# Side-chain requirements for an antibody Fv against a GIY-YIG domain protein

A surface that mixes charged and nonpolar groups asks two things of a binder: it must cover the nonpolar side chains closely, and it must offer partners to the polar groups that it removes from water. The site examined here, on a GIY-YIG domain-containing protein from the Patescibacteria group, was of this kind, with a charged helix lying beside hydrophobic strand residues. All structures were computed, and the effect of each mutation was inferred from how the predicted interface scored, with nothing measured experimentally.

Target sequence: MEGCVYILNTANGNKYIGSTINIERRYNEHAAGKVFSTKNKLPVTLIAFRKFSDVREAAMWEKKYKRSHGQLERDLKKGILVLTPQSKLRPDALPAGQSPLGGARP

Starting Fv: VH: QVQLQQPGAELVKPGASVKLSCKASGYIFTDSKIHWVKQRPGRGLEWIGRINVLFETIKYNEKFKSKATLTVDKPSSTAYMQLSSLTSEDSAVYYCARSKMKPNSGIEYWGQGTTLTVSS VL: QAVVTQESALTTSPGETVTLTCRSSTGAVTTDNSANWVQEKPDHLFTGLIGGTSNRFPGVPARFSGSLIGDKAALTITGAQTEDEAIYFCALEYDYVWVFGGGTKLTVL

Computed backbone of the complex, before any changes:
């Protein structure tokens, strides 16, 4: 089962890191205020995402990126994540805050 | 200025396939979902499906799932719909249309359509 | 599959207010259906008017408004003009699948 790790910029300038089996549905849920961890931080902007052939690997990389902003910054610079056109932040700019675990959602 | 350019006409034989194009300009191509719509006289509009350009994820109308294949070519800012195993029922005008990535943005910009004629 | 139903034809006069409706076979139309309104003028000229039930697209005249009225989505033209003579389609979204109505031919006399 495929999965994604994704990076959002929230209204207060912080980044949110999550993982999902359906990036389009999950992004729409965040943008519509239907996700508890981000509903009070609207609007959200999708900054980047990374696809995986196995959702368990996506969940593992979500944890790695939450644990290491340096790893995330390096992978952004290397083009390992797909950057969106709406991204206003450089790949090396990360918020200090923690995001709640972005659960996989069928 | 947003534009979706489609060829005006295609003439093909039954049993063949055709690949209809939709070239976008005037906006960031990955900030879009590209919809495909079929129009026949007296049959109104039928939504075929759409492709989210950024994620390359596709949703089909179940009626068209075995008929249509949606793809994009990001470098050329072009969306494609391939129609297979053509019959006279596939003769119609086919539109591409754009909505923004943002949810609930609606289907805002339309191409002028390609008239497909399937004739022996 | 859901069926989306519109009036087949309506007639109004310049300056009048006219309301076109959009009904779902599955029940009441809500904001989750993201009602979309599109105008077709001669030579296959399609112009988006309203998305997300009530959001007017840039450049669309203010006389066009979208809403929910009772169990239906509605397009209201406040002060119709002769150039508003067209076919108007609504579309409703059901879990990322769009369904178009049959279209309403609006005549402005």
């Amino acid at each position: 089962m495929e999965g994604c790790v994704y990076i959002l910029n929230t209204a207060n300038g912080n980044k949110y890191i999550g993982s999902t089996i359906n990036i389009e549905r999950r992004y729409n849920e965040h943008a519509a205020g239907k996700v508890f961890s981000t509903k009070n931080k609207l609007p959200v902007t999708l900054i980047a995402f990374r696809k995986f052939s196995d959702v368990r690997e996506a969940a593992m990389w979500e944890k790695k990126y939450k644990r290491s902003h340096g790893q995330l910054e390096r992978d952004l610079k290397k083009g390992i994540l797909v950057l969106t056109p709406q991204s206003k932040l450089r790949p090396d700019a990360l918020p200090a805050g923690q995001s709640p675990l972005g659960g996989a959602r069928p | 200025q947003v534009q979706l350019q489609q060829p005006g006409a295609e003439l093909v034989k039954p049993g063949a396939s055709v690949k209809l194009s939709c070239k976008a300009s005037g906006y960031i191509f990955t900030d879009s979902k590209i919809h495909w719509v079929k129009q026949r006289p007296g049959r109104g509009l039928e939504w075929i499906g759409r492709i989210n350009v950024l994620f390359e994820t596709i949703k089909y109308n179940e009626k068209f799932k075995s008929k249509a294949t949606l793809t994009v070519d990001k470098p050329s800012s072009t969306a494609y719909m391939q129609l297979s195993s053509l019959t006279s029922e596939d003769s119609a005008v086919y539109y591409c249309a754009r909505s923004k990535m943002k949810p609930n943005s609606g289907i805002e910009y339309w191409g002028q359509g390609t008239t497909l004629t399937v004739s022996s | 599959q859901a069926v989306v139903t519109q009036e087949s034809a309506l007639t109004t006069s310049p300056g009048e207010t006219v309301t076109l409706t959009c009904r779902s076979s599955t029940g009441a139309v809500t904001t989750d259906n993201s009602a979309n309104w599109v105008q077709e003028k001669p030579d296959h000229l399609f112009t988006g008017l309203i998305g997300g039930t009530s959001n007017r697209f840039p450049g669309v005249p203010a006389r066009f408004s979208g809403s929910l009225i009772g169990d239906k989505a509605a397009l209201t033209i406040t002060g119709a003009q002769t150039e508003d003579e067209a076919i108007y389609f609504c579309a409703l979204e059901y879990d990322y699948v769009w369904v178009f109505g049959g279209g309403t031919k609006l005549t402005v006399l």

Residues were numbered sequentially along each chain, not by an antibody scheme. In the starting model, heavy-chain Phe55 of CDR-H2 lay against target Ile23, Glu24, Leu46 and Phe49, with a backbone hydrogen bond to target Lys51. Heavy-chain Leu54 met target Phe49 and Thr84, while heavy-chain Arg50, Asn52 and Thr57 converged on target Glu24. Heavy-chain Ile28 rested on target Pro85, Met101 on target Tyr27, and Pro103 on target Asn28 and Ala31. Light-chain Asp32 and Asp95 formed salt bridges with target Lys34 and Arg25, respectively, and light-chain Tyr96 engaged target Arg25 and Asn28.

Each candidate was built from and compared with the baseline, the best design up to that point, and replaced it only by ranking better.

## Heavy-chain K100E, K102P and E108D

Combining heavy-chain K100E, K102P and E108D in CDR-H3 was predicted to be damaging. None of the original residues had steadily contacted the target, and of the replacements only Pro102 did, against target Tyr27 and Asn28. Heavy-chain Lys33 gained a salt bridge to target Glu24, but heavy-chain Asn52 lost its hydrogen bond and Pro103 its packing. The added proline may have distorted the loop, although the charge changes could also have contributed.

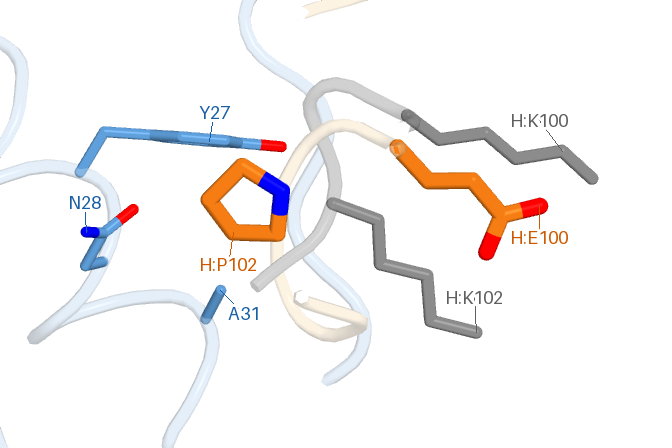
Heavy-chain K102P and K100E near target Tyr27, Asn28 and Ala31, with old side chains gray, new ones orange and target residues blue. Only one of the repeated predictions is pictured each time, with dashes for its possible hydrogen bonds; the text goes by what most predictions agree on, which may be fewer bonds.

## Heavy-chain R50Y and N52S with light-chain D95E

Heavy-chain R50Y and N52S with light-chain D95E ranked about level with the baseline and were not retained. At target Glu24, a hydrogen bond and packing from Tyr50 replaced the arginine salt bridge, while Ser52 scarcely reached. Light-chain Glu95 lost the pairing with target Arg25, and heavy-chain Ile28, Thr57 and Pro103 also shed contacts. A new salt bridge from heavy-chain Lys33 to target Glu24 may have compensated.

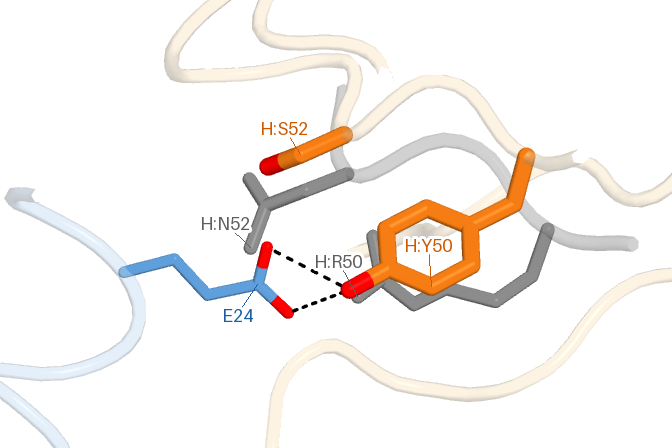
Heavy-chain R50Y and N52S beside target Glu24.

## Heavy-chain T30F with light-chain Y96I

The candidate carrying heavy-chain T30F and light-chain Y96I was expected to be a weaker binder. Phe30 settled against target Pro85, which threonine had only grazed. Ile96, however, reproduced neither the tyrosine's contact with target Arg25 nor its hydrogen bond to target Asn28, and the light-chain Asp95 salt bridge disappeared. These losses plausibly outweighed the gain.

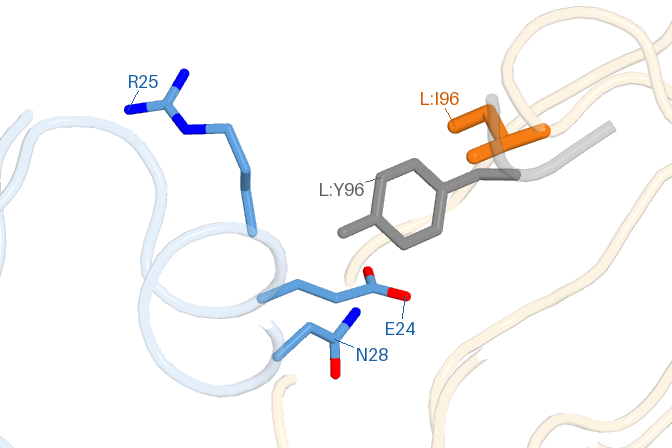
Light-chain Y96I with target Glu24, Arg25 and Asn28.

## Heavy-chain F55D with light-chain Y96W

Pairing heavy-chain F55D with light-chain Y96W gave a far worse ranking. The Fv could not be placed reliably, so its new contacts were unknown. A carboxylate would be expected to suit target Ile23, Leu46 and Phe49 poorly, but its effect could not be separated from that of the bulkier tryptophan.

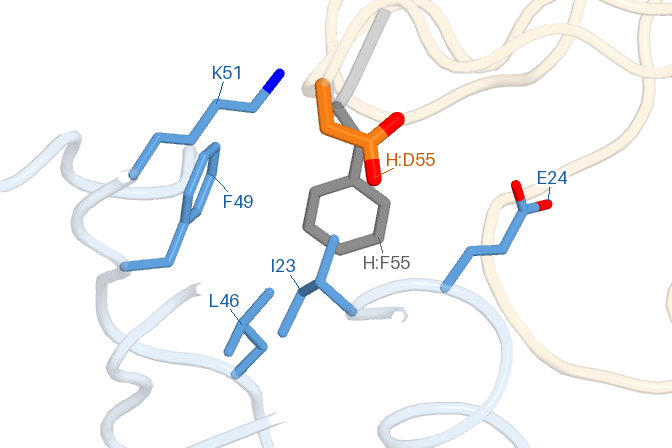
Heavy-chain F55D, overlaid on the earlier pose, with target Ile23, Glu24, Leu46, Phe49 and Lys51.

## Heavy-chain D31E

Heavy-chain D31E, in CDR-H1, was predicted to be tolerated without benefit. The longer side chain exchanged a marginal contact with target Gln86 for packing against target Pro85. Heavy-chain Lys33 paired with target Glu24, whereas heavy-chain Met101 left target Tyr27 and Pro103 left target Ala31. Gains and losses apparently balanced, and the starting design remained the baseline.

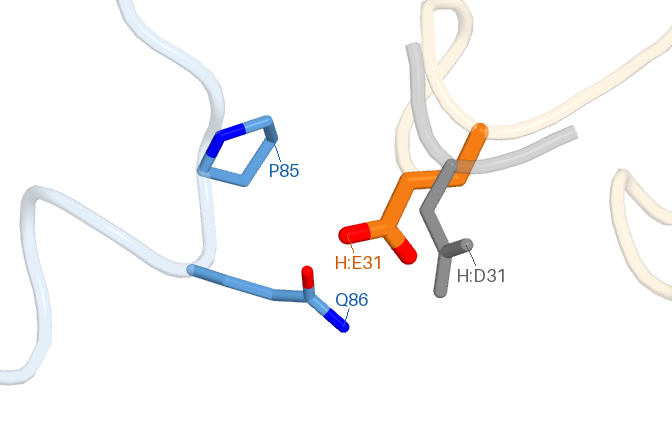
Heavy-chain D31E near target Pro85 and Gln86.

## Heavy-chain T30E and N104Y

Together, heavy-chain T30E and N104Y were superior by the score, and both entered the baseline. Glu30 lay against target Pro85, which the shorter threonine had hardly reached. In CDR-H3, Tyr104 brushed target Lys34, where asparagine had held no stable contact. Added reach in either loop could have explained the improvement.

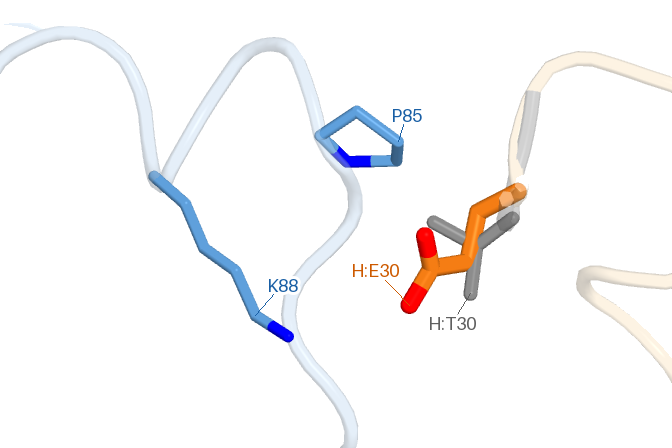
Heavy-chain T30E with target Pro85 and Lys88.

## Heavy-chain D31E alongside Glu30

Repeated on the new baseline, heavy-chain D31E left the ranking essentially unchanged and was not kept. Glutamate turned a glancing contact with target Pro85 into fuller packing, which by itself seemed to add little.

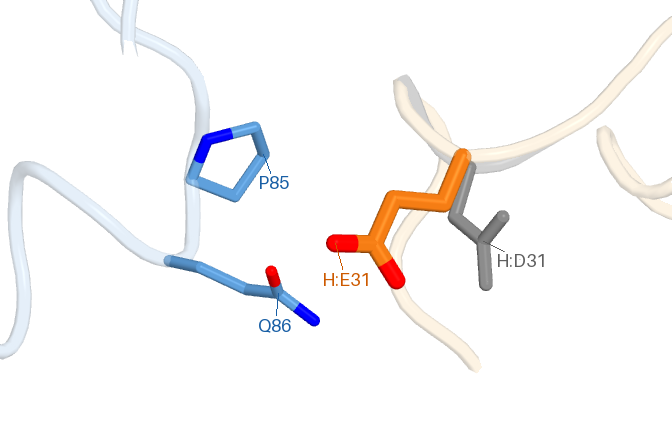
Heavy-chain D31E beside target Pro85 and Gln86.

## Heavy-chain N52H

The single CDR-H2 mutation heavy-chain N52H was predicted to be advantageous and was carried forward. Asparagine had both packed against target Glu24 and hydrogen-bonded to it, whereas histidine kept only the packing. The contacts therefore did not explain the gain, though they suggested that this hydrogen bond was dispensable.

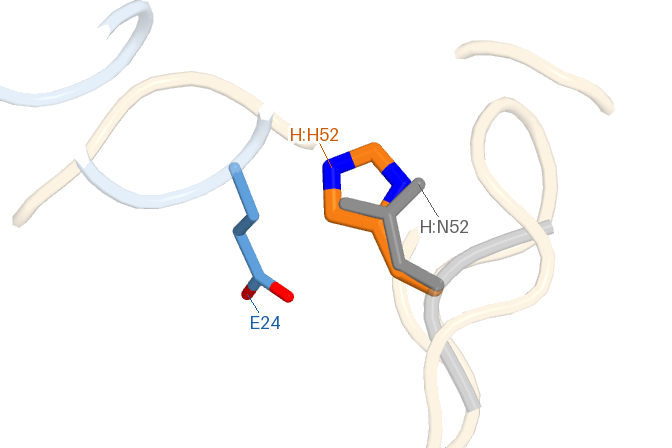
Heavy-chain N52H next to target Glu24.

## Heavy-chain H52Y and F55L with light-chain Y96Q

A candidate with heavy-chain H52Y and F55L and light-chain Y96Q was expected to be a much weaker binder. No trustworthy pose emerged. The mutations altered the partners of target Glu24, Arg25 and Asn28 and removed the Phe55 ring, which in this baseline also touched target Tyr27. No single change could be blamed.

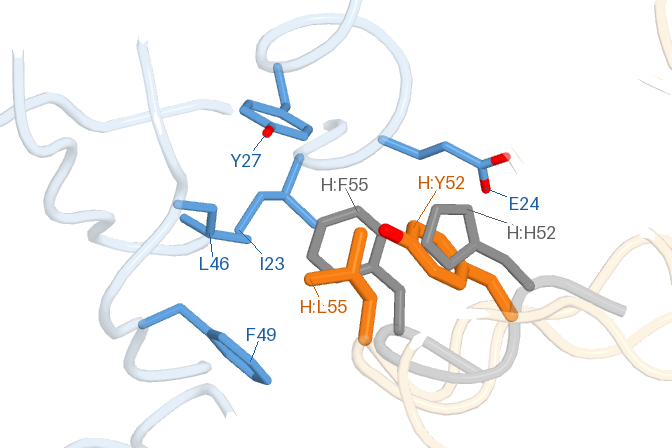
Heavy-chain F55L and H52Y with target Ile23, Glu24, Tyr27, Leu46 and Phe49.

## Heavy-chain F55R and Y104F

Heavy-chain F55R with Y104F was far inferior by the score, and the binding geometry was uncertain. Baseline Tyr104 by now formed a hydrogen bond to target Lys34, which a phenylalanine side chain could not supply. Arginine might in principle have paired with target Glu24, but it probably matched the surrounding hydrophobic residues badly.

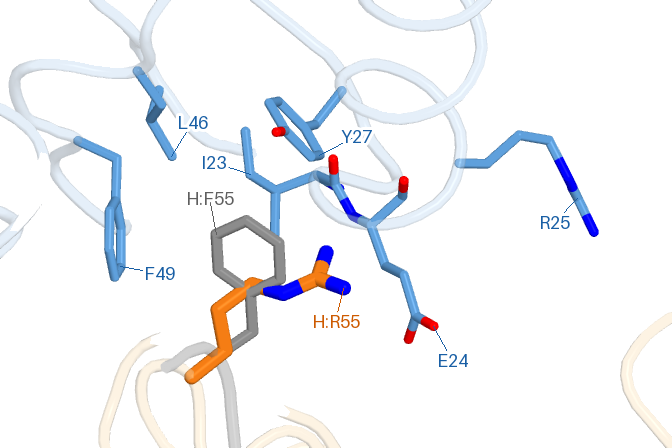
Heavy-chain F55R, superimposed on the earlier pose, with target Ile23, Glu24, Arg25, Tyr27, Leu46 and Phe49.

## Heavy-chain F55Q and Y104A

Introducing heavy-chain F55Q and Y104A was predicted to be severely damaging, again leaving no dependable pose. Glutamine is polar but neutral, so introduced charge was unlikely to be the whole difficulty at position 55. Truncation of Tyr104, the partner of target Lys34, confounded that reading.

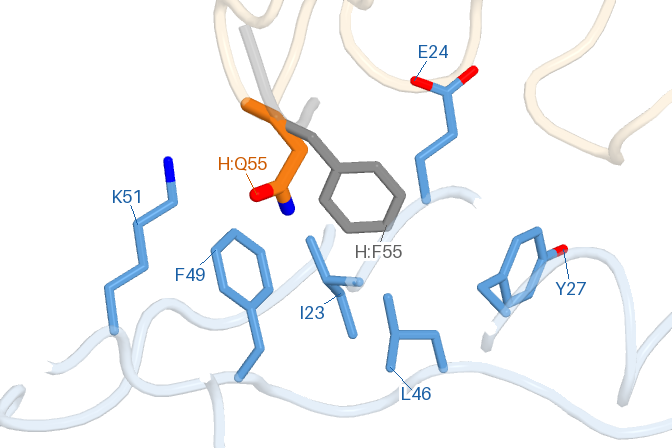
Heavy-chain F55Q, laid onto the earlier pose, with target Ile23, Glu24, Tyr27, Leu46, Phe49 and Lys51.

## Heavy-chain P103F

Heavy-chain P103F ranked far worse than the baseline. Proline had fitted against target Asn28 and Ala31, but phenylalanine found no lasting contact and the pose shifted. Heavy-chain Phe55 and Met101 lost target Tyr27, and light-chain Asp32 lost its salt bridge to target Lys34. The helix face seemed to favor a compact residue, the loop shape imposed by proline, or both.

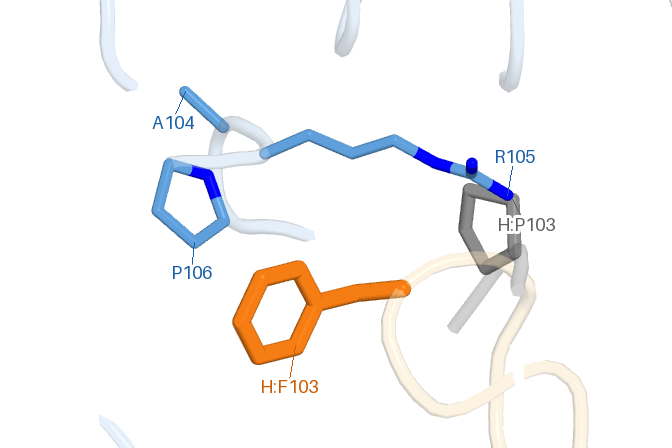
Heavy-chain P103F, with the old binder laid onto the new pose, and target Ala104, Arg105 and Pro106.

## Heavy-chain F55L

Made alone, heavy-chain F55L was expected to yield a much weaker binder. Leucine preserved contact with target Ile23, Glu24 and Phe49 and the backbone hydrogen bond to target Lys51, but missed target Tyr27 and Leu46. Heavy-chain Met101 also lost target Tyr27. Hydrophobicity was apparently insufficient without the reach and flat face of the ring.

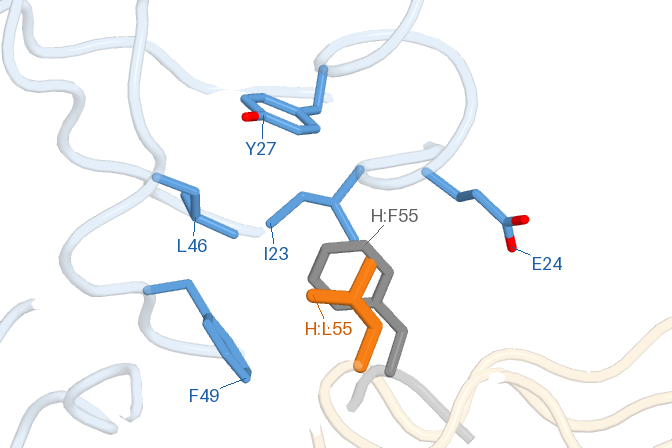
Heavy-chain F55L among target Ile23, Glu24, Tyr27, Leu46 and Phe49.

## Heavy-chain F55A

The heavy-chain F55A candidate was greatly inferior by the score and could not be positioned with confidence. A methyl group presumably covered little of the surface spanning target Ile23, Tyr27, Leu46 and Phe49. Removing the ring thus sufficed for a large predicted loss, even with no polar group added.

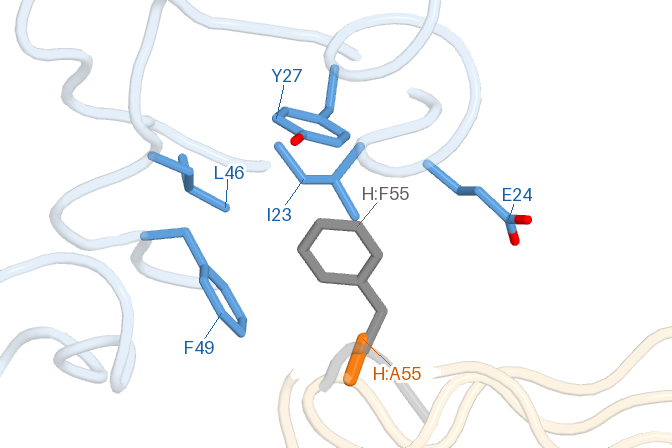
Heavy-chain F55A, overlaid on the earlier pose, with target Ile23, Glu24, Tyr27, Leu46 and Phe49.

## Heavy-chain D31E, E56D and K102G

The combination of heavy-chain D31E, E56D and K102G ranked better and became the baseline. Where Asp31 had grazed target Gln86, Glu31 hydrogen-bonded to its backbone and lay against target Pro85. Asp56 came just within reach of target Lys51, and Gly102 skimmed target Asn28 as well as Tyr27, which lysine had also brushed. Heavy-chain Pro103 extended its packing to target Ala32, although Phe55 lost target Tyr27.

Glycine may have let CDR-H3 settle more closely on the helix. Since D31E alone had twice been neutral, the gain probably required at least one of its companions, but neither was isolated.

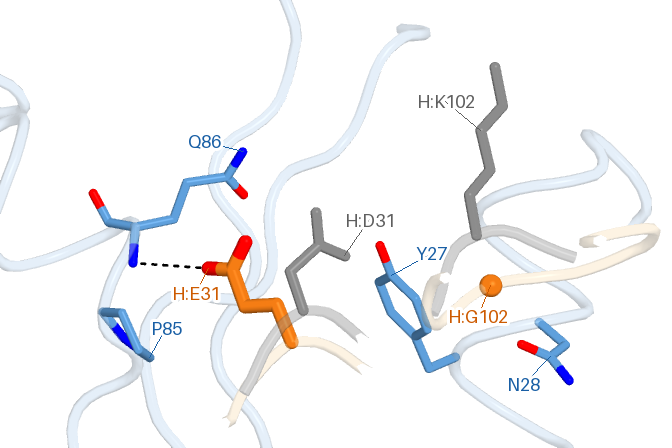
Heavy-chain D31E and K102G with target Tyr27, Asn28, Pro85 and Gln86.

## Heavy-chain P103A

Heavy-chain P103A was predicted to be strongly damaging. Alanine still met target Asn28 and Ala32 but lost target Ala31, and the salt bridge between light-chain Asp95 and target Arg25 vanished. With both a smaller and a larger residue faring badly, proline's particular shape and backbone restraint seemed more important than size alone.

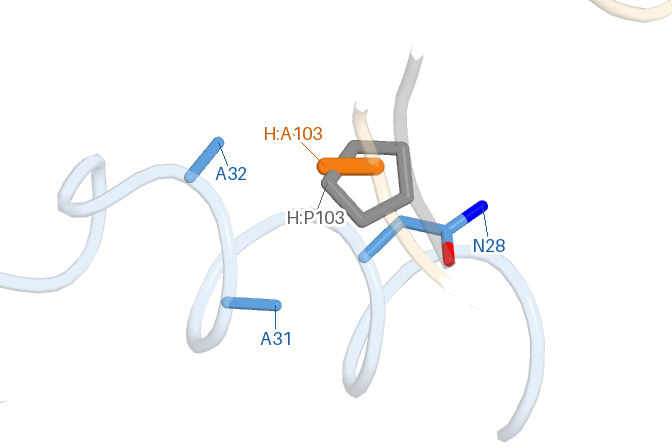
Heavy-chain P103A with target Asn28, Ala31 and Ala32.

## Heavy-chain F55I

With heavy-chain F55I, the design ranked far worse. Isoleucine retained target Ile23 and Glu24 and the backbone hydrogen bond to target Lys51, but no longer reached target Leu46 or Phe49. Like leucine, it appeared unable to span the full distance from helix to strand.

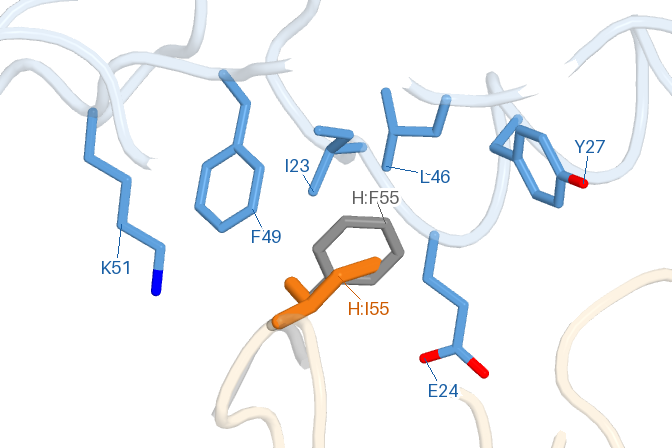
Heavy-chain F55I with target Ile23, Glu24, Tyr27, Leu46, Phe49 and Lys51.

## Heavy-chain L54F

Heavy-chain L54F was expected to produce a far weaker binder. The ring kept leucine's contacts with target Phe49 and Thr84 and added target Leu46, Val82, Leu83 and Pro85. Heavy-chain Phe55 regained target Tyr27, while heavy-chain Glu30 lost target Pro85. Crowding was possible, but the contacts did not account for so large a decline.

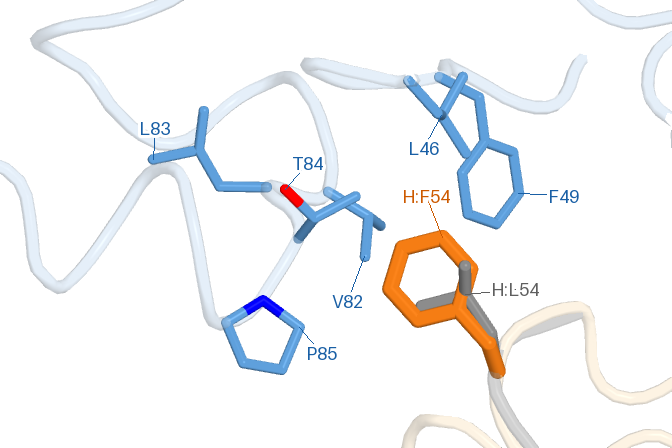
Heavy-chain L54F with target Leu46, Phe49, Val82, Leu83, Thr84 and Pro85.

## The resulting design

The best design carried heavy-chain T30E, D31E, N52H, E56D, K102G and N104Y, with the light chain unchanged. It ranked far better than the starting Fv, and its interface was predicted with confidence.

Final Fv: VH: QVQLQQPGAELVKPGASVKLSCKASGYIFEESKIHWVKQRPGRGLEWIGRIHVLFDTIKYNEKFKSKATLTVDKPSSTAYMQLSSLTSEDSAVYYCARSKMGPYSGIEYWGQGTTLTVSS VL: QAVVTQESALTTSPGETVTLTCRSSTGAVTTDNSANWVQEKPDHLFTGLIGGTSNRFPGVPARFSGSLIGDKAALTITGAQTEDEAIYFCALEYDYVWVFGGGTKLTVL

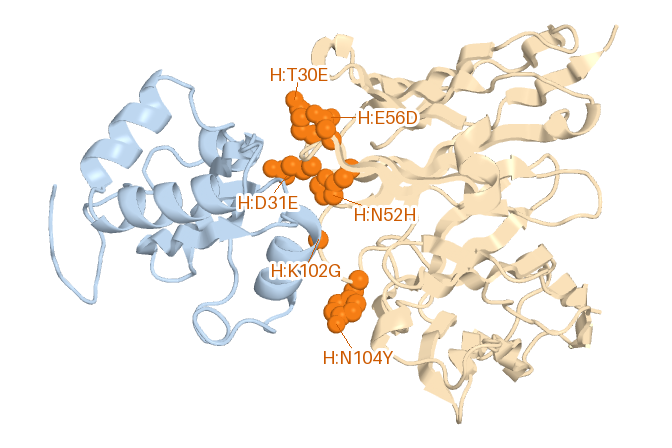
The whole final complex, with the target pale blue, the binder pale orange and side chains that differ from the start as orange spheres.

## What the predictions favored

The clearest preferences were for residues present from the start. The predictions favored phenylalanine at heavy-chain position 55, bridging target Ile23, Leu46 and Phe49; leucine over a larger ring at heavy-chain 54; and proline at heavy-chain 103, against the target helix.

Around these, they favored histidine at heavy-chain 52, with heavy-chain Arg50 and Thr57 supplying polar partners for target Glu24, although an alternative network there was tolerated. Light-chain Asp32 and Asp95 complemented target Lys34 and Arg25, and light-chain Tyr96 offered both a ring and a hydrogen bond, but none was tested alone. Glutamates at heavy-chain 30 and 31 near target Pro85, and heavy-chain Asp56, Gly102 and Tyr104, were favored only as parts of combinations.

The changes to avoid, by these predictions, were aliphatic and probably polar or charged replacements of heavy-chain Phe55, loss of heavy-chain Pro103, and aromatic bulk at heavy-chain 54, even when that bulk touched more of the target.